# Mutating a minibinder against segregation and condensation protein B

The target was segregation and condensation protein B from the Parcubacteria group.

Target sequence: MSPSTSLSSLLESLLFSAGRALTYKELAKITKSDEPTIRQEIEQLQNDYKNFERGVRLTTNNSHVELTTTPENFSLVQELIAFERESLTQAQLETLTILAYNGPLTKAELEDIRGVNCSQILKNLKISDLIDEATHERLARYQVSTKFLKALGLTRPQELPDYQAFHDKKIESILTV

Starting binder sequence: NEENEELLEQAQEMEADARKELKEARASGKGDKKHKKREYILEMAIALLQFIIAVIAALMEEEEEEEEQ

Predicted structure:
């Protein structure tokens, strides 16, 4: 039998069946592959969905992948799905903003930028699924979640307004000592 | 719906507050690292809030069109 179970086909099935975001680590483990290979396949699939203007997309951050609806259909999908909307405190907005444009960041890096303790804010944002935590080399890093991106009709953080301007130049200048 | 109207009002208030704080920070004339970080954070937050407001406004506009049909 010819392979009808390419890695891309398996990944689509897993993401569809899960009905939630999955990590690259989870996907690699389940498919018995490595993370670099999974990342490459996910990037290709993400581009293919966009290029063929499909009704679904892959929404990603540095650690998580989710099969989501296309931003073009955002309004209609929102009408179908009752979505609980929570108001944000100013502190939560500032933290989300920093992580959206400059993540992934450690707690210490975030606290250096904000000048205040961020333990409770990070806990609250995780509970609300607005940020994702991923551990690399024994250090937790935080970034906006695929749920956050989906809620704004985005599939990648790079689609945020003025992303490149805020991401690369100013935060590095501010953080250097 | 009422939730979108409430979210829009809150986002607009937050944007107005951020713009006021940024104007005050720039008027202070302080250029040290702490003040530069604050201005930068406020600039990013305003950009994100403007985007959020546009998203909510678009959702509310489509909702009105459906009710008219």
């Amino acid at each position: 039998m010819s392979p009808s179970t390419s890695l891309s086909s398996l990944l689509e099935s897993l993401l569809f069946s899960a009905g939630r975001a999955l990590t690259y680590k989870e996907l690699a483990k389940i498919t018995k592959s490595d993370e670099p290979t999974i990342r490459q396949e996910i990037e290709q699939l993400q581009n293919d969905y966009k290029n063929f203007e499909r009704g679904v997309r892959l929404t990603t951050n540095n650690s998580h992948v989710e099969l989501t609806t296309t931003p073009e259909n955002f309004s209609l999908v929102q009408e179908l799905i009752a979505f609980e909307r929570e108001s944000l405190t100013q502190a939560q907005l500032e933290t989300l903003t920093i992580l959206a444009y400059n993540g992934p960041l450690t707690k210490a890096e975030l606290e250096d930028i904000r000048g205040v303790n961020c333990s409770q804010i990070l806990k609250n944002l995780k509970i609300s699924d607005l940020i994702d935590e991923a551990t690399h080399e024994r250090l937790a890093r935080y970034q906006v979640s695929t749920k956050f991106l989906k809620a704004l009709g985005l599939t990648r953080p790079q689609e945020l307004p003025d992303y490149q301007a805020f991401h690369d130049k100013k935060i590095e200048s501010i953080l250097t000592v | 719906n009422e939730e979108n109207e409430e979210l829009l009002e809150q986002a607009q208030e937050m944007e107005a507050d951020a713009r006021k704080e940024l104007k005050e920070a720039r008027a202070s004339g302080k250029g040290d690292k702490k003040h530069k970080k604050r201005e930068y954070i406020l600039e990013m937050a305003i950009a994100l809030l403007q985007f959020i407001i546009a998203v909510i406004a678009a959702l509310m506009e489509e909702e009105e069109e459906e009710e008219e049909q």

All structures here are computed models, and all binding outcomes are predictions drawn from them, not measurements.

## 1. L7K, K33Y, I41F

Mutating the starting binder, the first parent, with L7K, K33Y and I41F sent computed binding sharply down. Binder I41 had rested against target E94, I98 and I113; the phenylalanine left E94 and reached I171, perhaps because the ring fitted poorly. K7 lost leucine's contact with target R85, while Y33 met target L175. No mutation could be blamed alone.

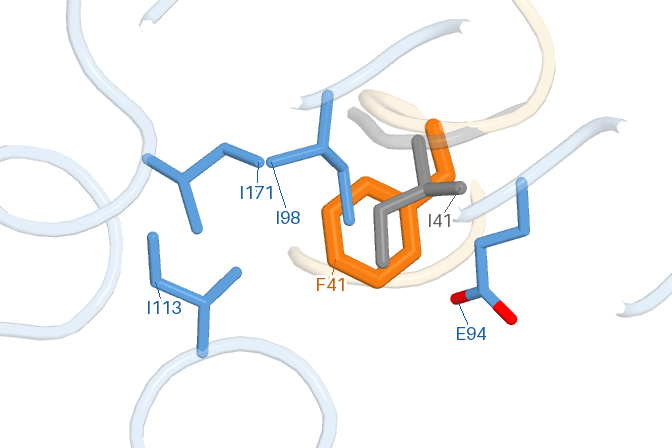
I41F near target E94, I98, I113 and I171, with the old side chain gray, the new one orange and target residues blue. Only one of the repeated predictions is pictured each time, with dashes for its possible hydrogen bonds; the discussion ignores those that don't recur across predictions.

## 2. L48N, L49Y, E66N

Computed binding fell steeply with L48N, L49Y and E66N. Binder L48 had lain against target T97 and F148; asparagine hydrogen-bonded to T97 but gave up F148, plausibly a poor trade in nonpolar surroundings. Y49 stayed on target L93, and N66 replaced a like-charge approach to target E79 with a hydrogen bond.

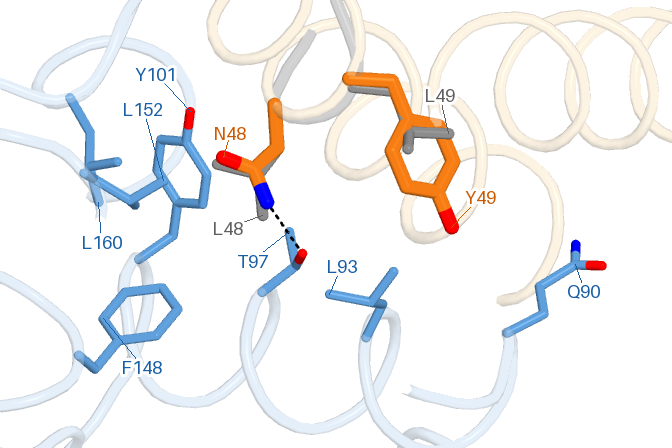
L48N and L49Y with target L93, T97 and F148.

## 3. Y40M, L48I, I52V

Y40M, L48I and I52V drove computed binding far down. Binder Y40 had hydrogen-bonded to target N102 and the F166 backbone while lying against F166, K170, I171 and I174. Methionine, lacking both ring and hydroxyl, touched only target K169, probably a costly change. I48 exchanged target F148 for Y101, and V52 settled against target L152.

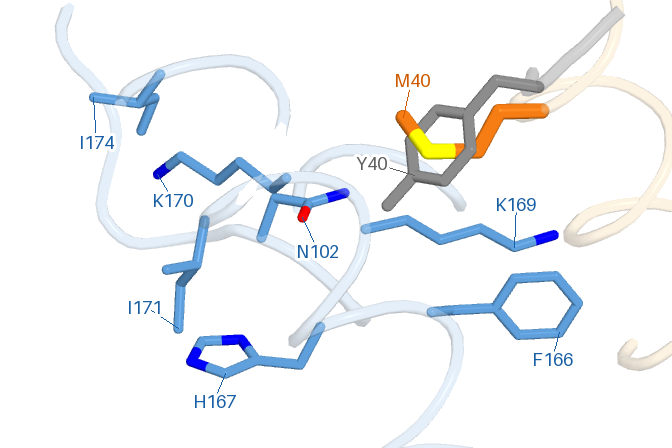
Y40M among target N102, F166, K169, K170 and I174.

## 4. E3P, V55A, L59R

With E3P, V55A and L59R, computed binding went down. Binder V55 and L59 had both covered target F74. The smaller A55 made no lasting contact, and R59 instead hydrogen-bonded to the target's A151 backbone, so lost nonpolar contact may have mattered. P3 had no stable partner on the target.

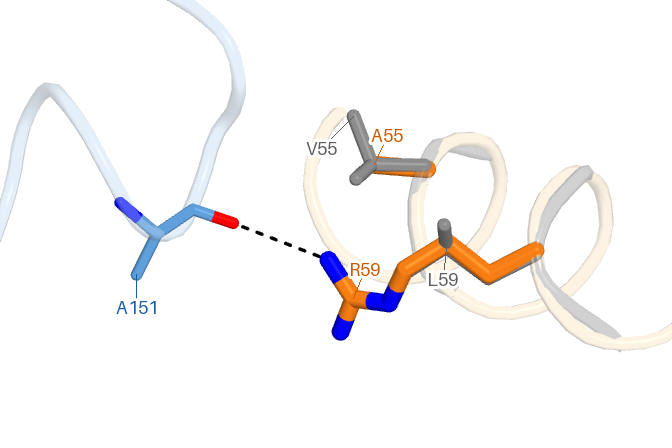
L59R and V55A with target A151, the old binder overlaid on the new pose.

## 5. N4W, Q10Y, F51Y

The aromatic mutations N4W, Q10Y and F51Y lowered computed binding. Binder Y51 retained phenylalanine's contacts with target L152, L154 and P161 and added a hydrogen bond to the L152 backbone. Y10 reached target R85 and T89, while W4 found no lasting partner. These contacts did not readily explain the decline.

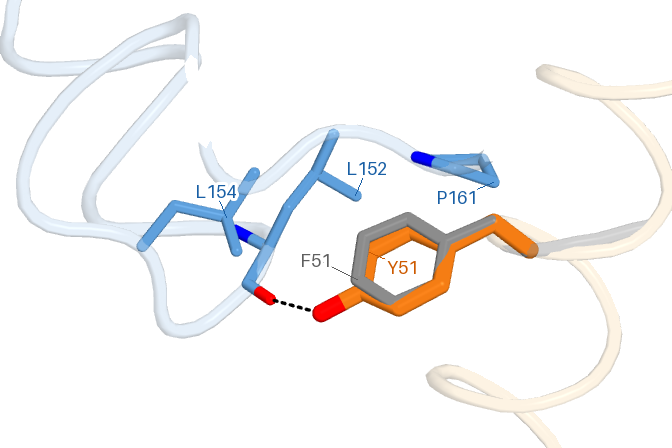
F51Y beside target L152, L154 and P161, the old binder overlaid on the new pose.

## 6. E43H, A47L, E66L

E43H, A47L and E66L left computed binding about level, and the parent was kept. Binder positions 43 and 47 both remained against target F166, suggesting some freedom around that ring. L66 met target L76 and removed the negative charge near E79. Elsewhere, binder K37 lost its salt bridge to target D112, so gains and losses may have cancelled.

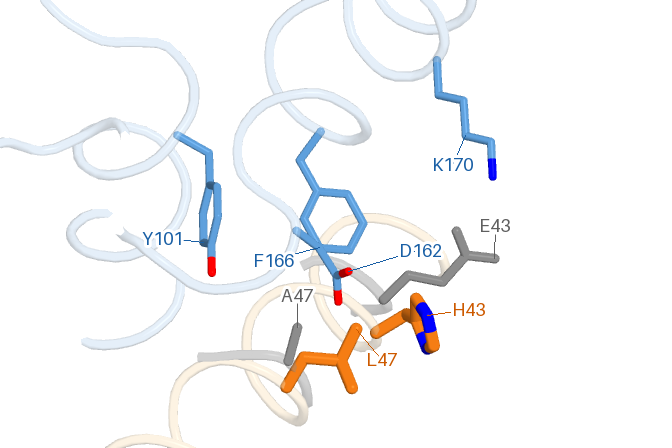
A47L and E43H around target Y101, F166 and K170.

## 7. E3R, I41F, E43Y

A large drop in computed binding followed E3R, I41F and E43Y. Binder F41 again held target I98 and I113 but lost E94, and binder L48 again slipped off target F148. The repeat suggested that a ring at 41 disturbed the helix's fit, though neither variant isolated it. Y43 only grazed target F166, and R3 made no persistent contact.

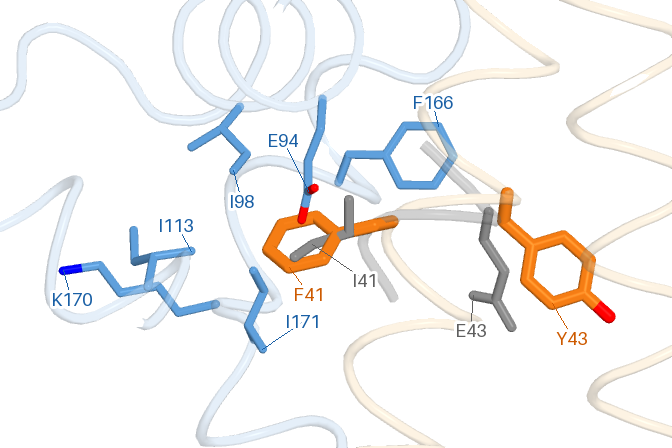
I41F and E43Y with target E94, I98, I113 and F166.

## 8. E43F, L49F, L59K

Computed binding hardly moved with E43F, L49F and L59K, which were not retained. Binder F43 and F49 kept their predecessors' target partners, F166 and L93, both reasonable surfaces for a ring. K59 left target F74, S75 and Q78 to hydrogen-bond with the A151 backbone, suggesting that leucine's contacts there were dispensable.

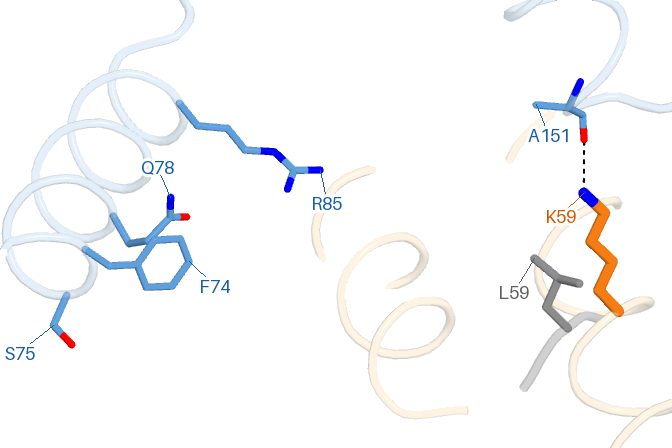
L59K with target F74, S75, Q78 and A151.

## 9. E3F, M44L, V55D

The variant carrying E3F, M44L and V55D went down in computed binding. Binder L44 preserved methionine's contacts with target I98, Y101 and F166 and added T97, while F3 leaned on target R85. D55 put a carboxylate where valine had met target F74; the cost of stripping water from that charge is one possible explanation.

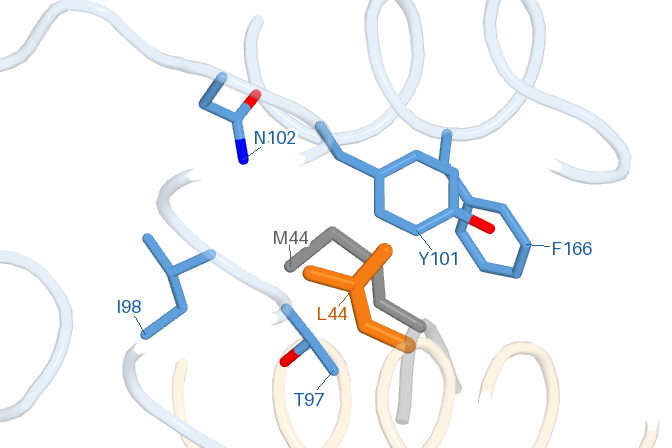
M44L among target T97, I98, Y101 and F166.

## 10. L7F, L48Y, F51V

L7F, L48Y and F51V made little difference to computed binding, so the parent stood. Binder Y48 kept target F148, lost T97 and gained L93 and L152. The smaller V51 held target L152 and P161 but not L154, and F7 stayed on target R85. Extra bulk at 48 may have offset less at 51, a helical turn away.

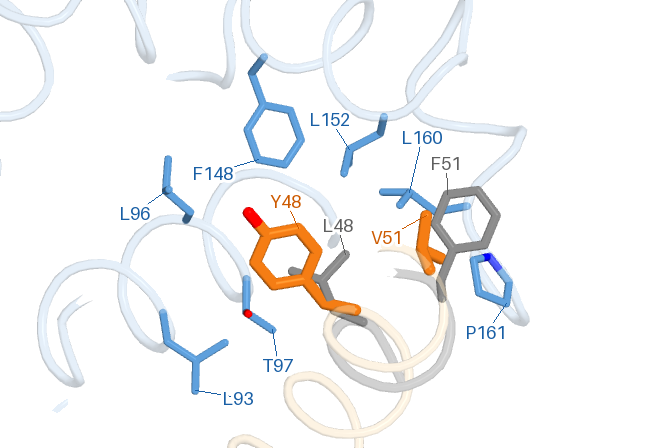
L48Y and F51V with target L93, F148, L152 and P161.

## 11. M14E, K37F, L48M

Computed binding declined with M14E, K37F and L48M. Binder M14 had nestled against target L88 and L93, nonpolar residues that the charged glutamate merely brushed. F37 spread over target I113, I171, I174 and L175 but surrendered lysine's salt bridge and backbone hydrogen bond to D112. Either change could have hurt; M48 kept target T97 and F148 and added L160.

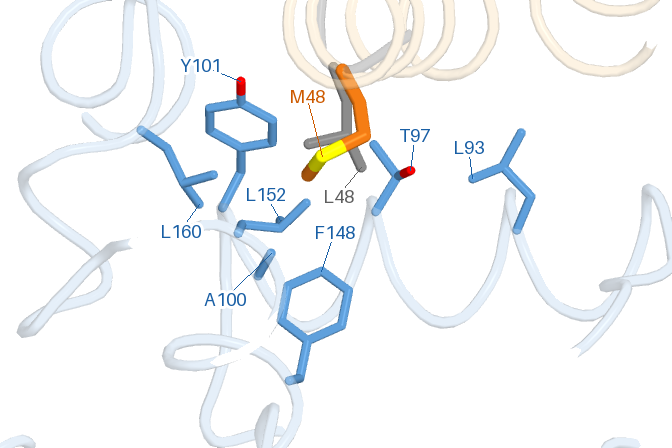
L48M near target T97, F148 and L160.

## 12. K37L, F51W, V55A

Together, K37L, F51W and V55A brought computed binding down. Binder L37 touched target I113, I174 and L175 but could not reproduce lysine's polar bonds to D112, and A55 again lost target F74. W51 kept the parent's contacts and hydrogen-bonded to the target's L152 backbone, apparently too little to compensate.

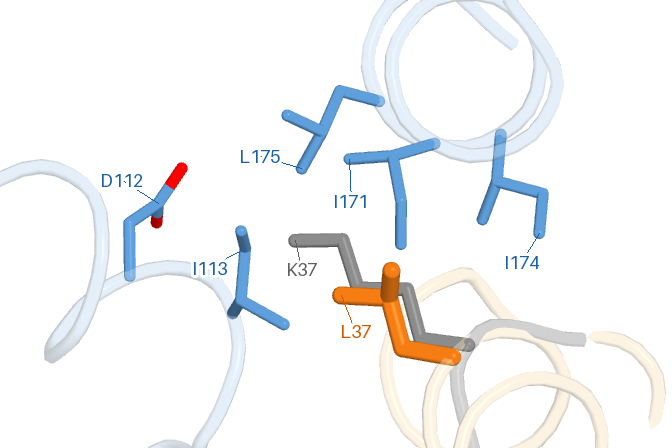
K37L beside target D112, I113, I174 and L175.

## 13. E6L, Q10H, M14Q

With E6L, Q10H and M14Q, computed binding went up, and this variant became the parent. Binder Q10 had only skimmed target S87; histidine rested on it and hydrogen-bonded to the L88 backbone. Q14 also bonded to that backbone while keeping methionine's contact with target L93. Unlike the glutamate tried earlier, glutamine is neutral and can donate a hydrogen bond, which may suit this exposed loop. L6 made no lasting target contact.

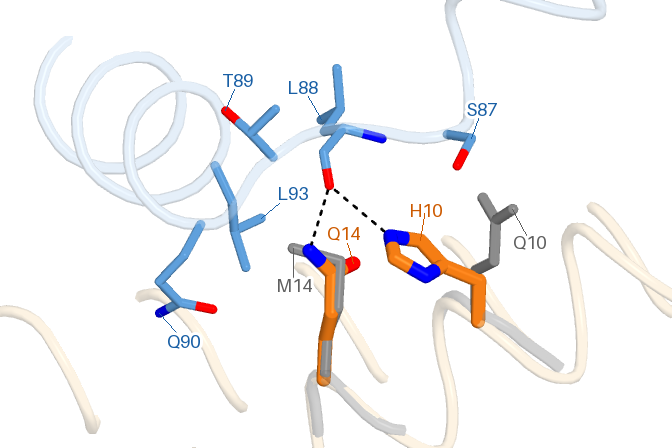
M14Q and Q10H along target S87, L88 and L93.

## 14. R38Y, E43D, V55D

On the new parent, R38Y, E43D and V55D pushed computed binding far down. Binder Y38 lost arginine's salt bridge to target E94. The shorter D43 stayed on target F166 but lost the bridge to K170 seen in this parent. D55 traded nonpolar contact with target L152 for a salt bridge to R85, which seemingly could not repay the losses.

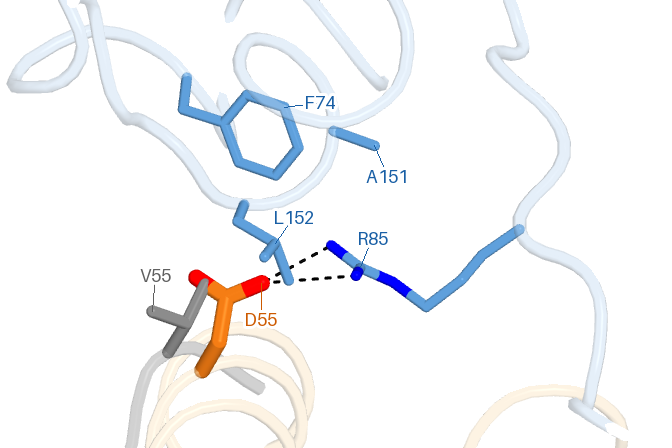
V55D with target F74, R85, A151 and L152.

## 15. E2L, E3M, L59K

Computed binding rose with E2L, E3M and L59K, and all were kept. Neither binder glutamate had held onto the target. Now L2 lay against target L76 and E79, while M3 covered target A82 and F83 and hydrogen-bonded to E79 through its own backbone. Binder L6 and H10 also gained target F83. Removing negative charge near target E79 and adding nonpolar surface probably helped this end of the helix settle, since K59 only brushed target A151.

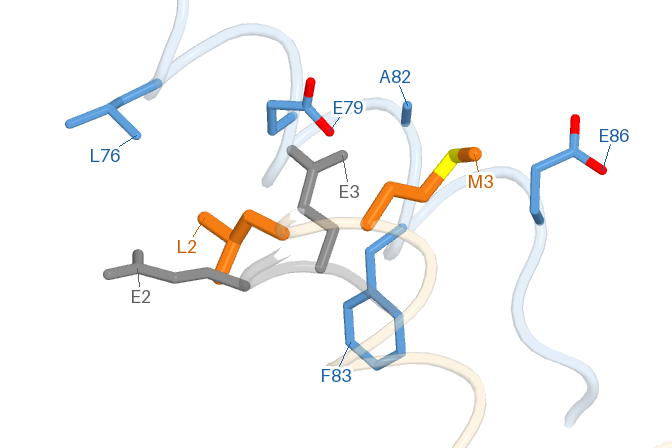
E3M and E2L with target L76, E79, A82 and F83.

## The final design and what the predictions favor

Variant 15 was the best overall, with computed binding far above the start. It carried E2L, E3M, E6L, Q10H, M14Q and L59K.

Final binder sequence: NLMNELLLEHAQEQEADARKELKEARASGKGDKKHKKREYILEMAIALLQFIIAVIAAKMEEEEEEEEQ

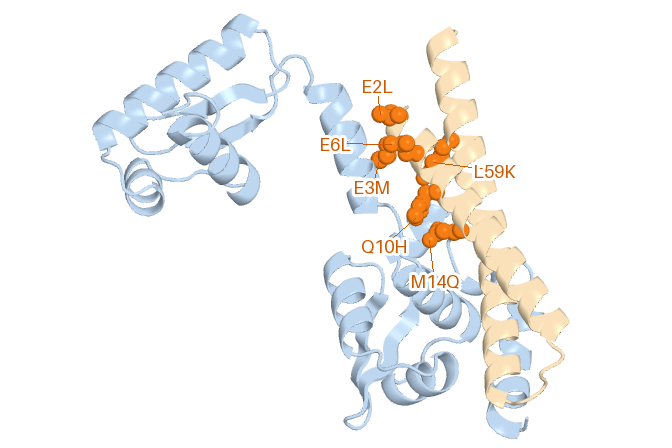
The final complex, with the target pale blue, the binder pale orange and side chains changed from the start as orange spheres.

Because mutations came in groups, preferences at single positions remain inferences. On the binder's first helix, the predictions favored nonpolar side chains at 2, 3 and 6 against target L76, A82 and F83. At 10 and 14, they favored histidine and glutamine, able to hydrogen-bond with the target's L88 backbone.

On the second helix, they favored keeping the original polar anchors: K37 for target D112, R38 for target E94, and Y40 for target N102 and F166. Nonpolar I41 and M44 covered target I98, while L48, F51 and V55 served the patch formed by target F148, L152 and P161. Binder positions 43, 47, 49 and 59 tolerated some substitution, as did 48 and 51 when changed together.

The predictions disfavored variants with phenylalanine at binder position 41, methionine at 40, asparagine at 48, no positive charge at 37 or 38, an acid at 14, or alanine or aspartate at 55.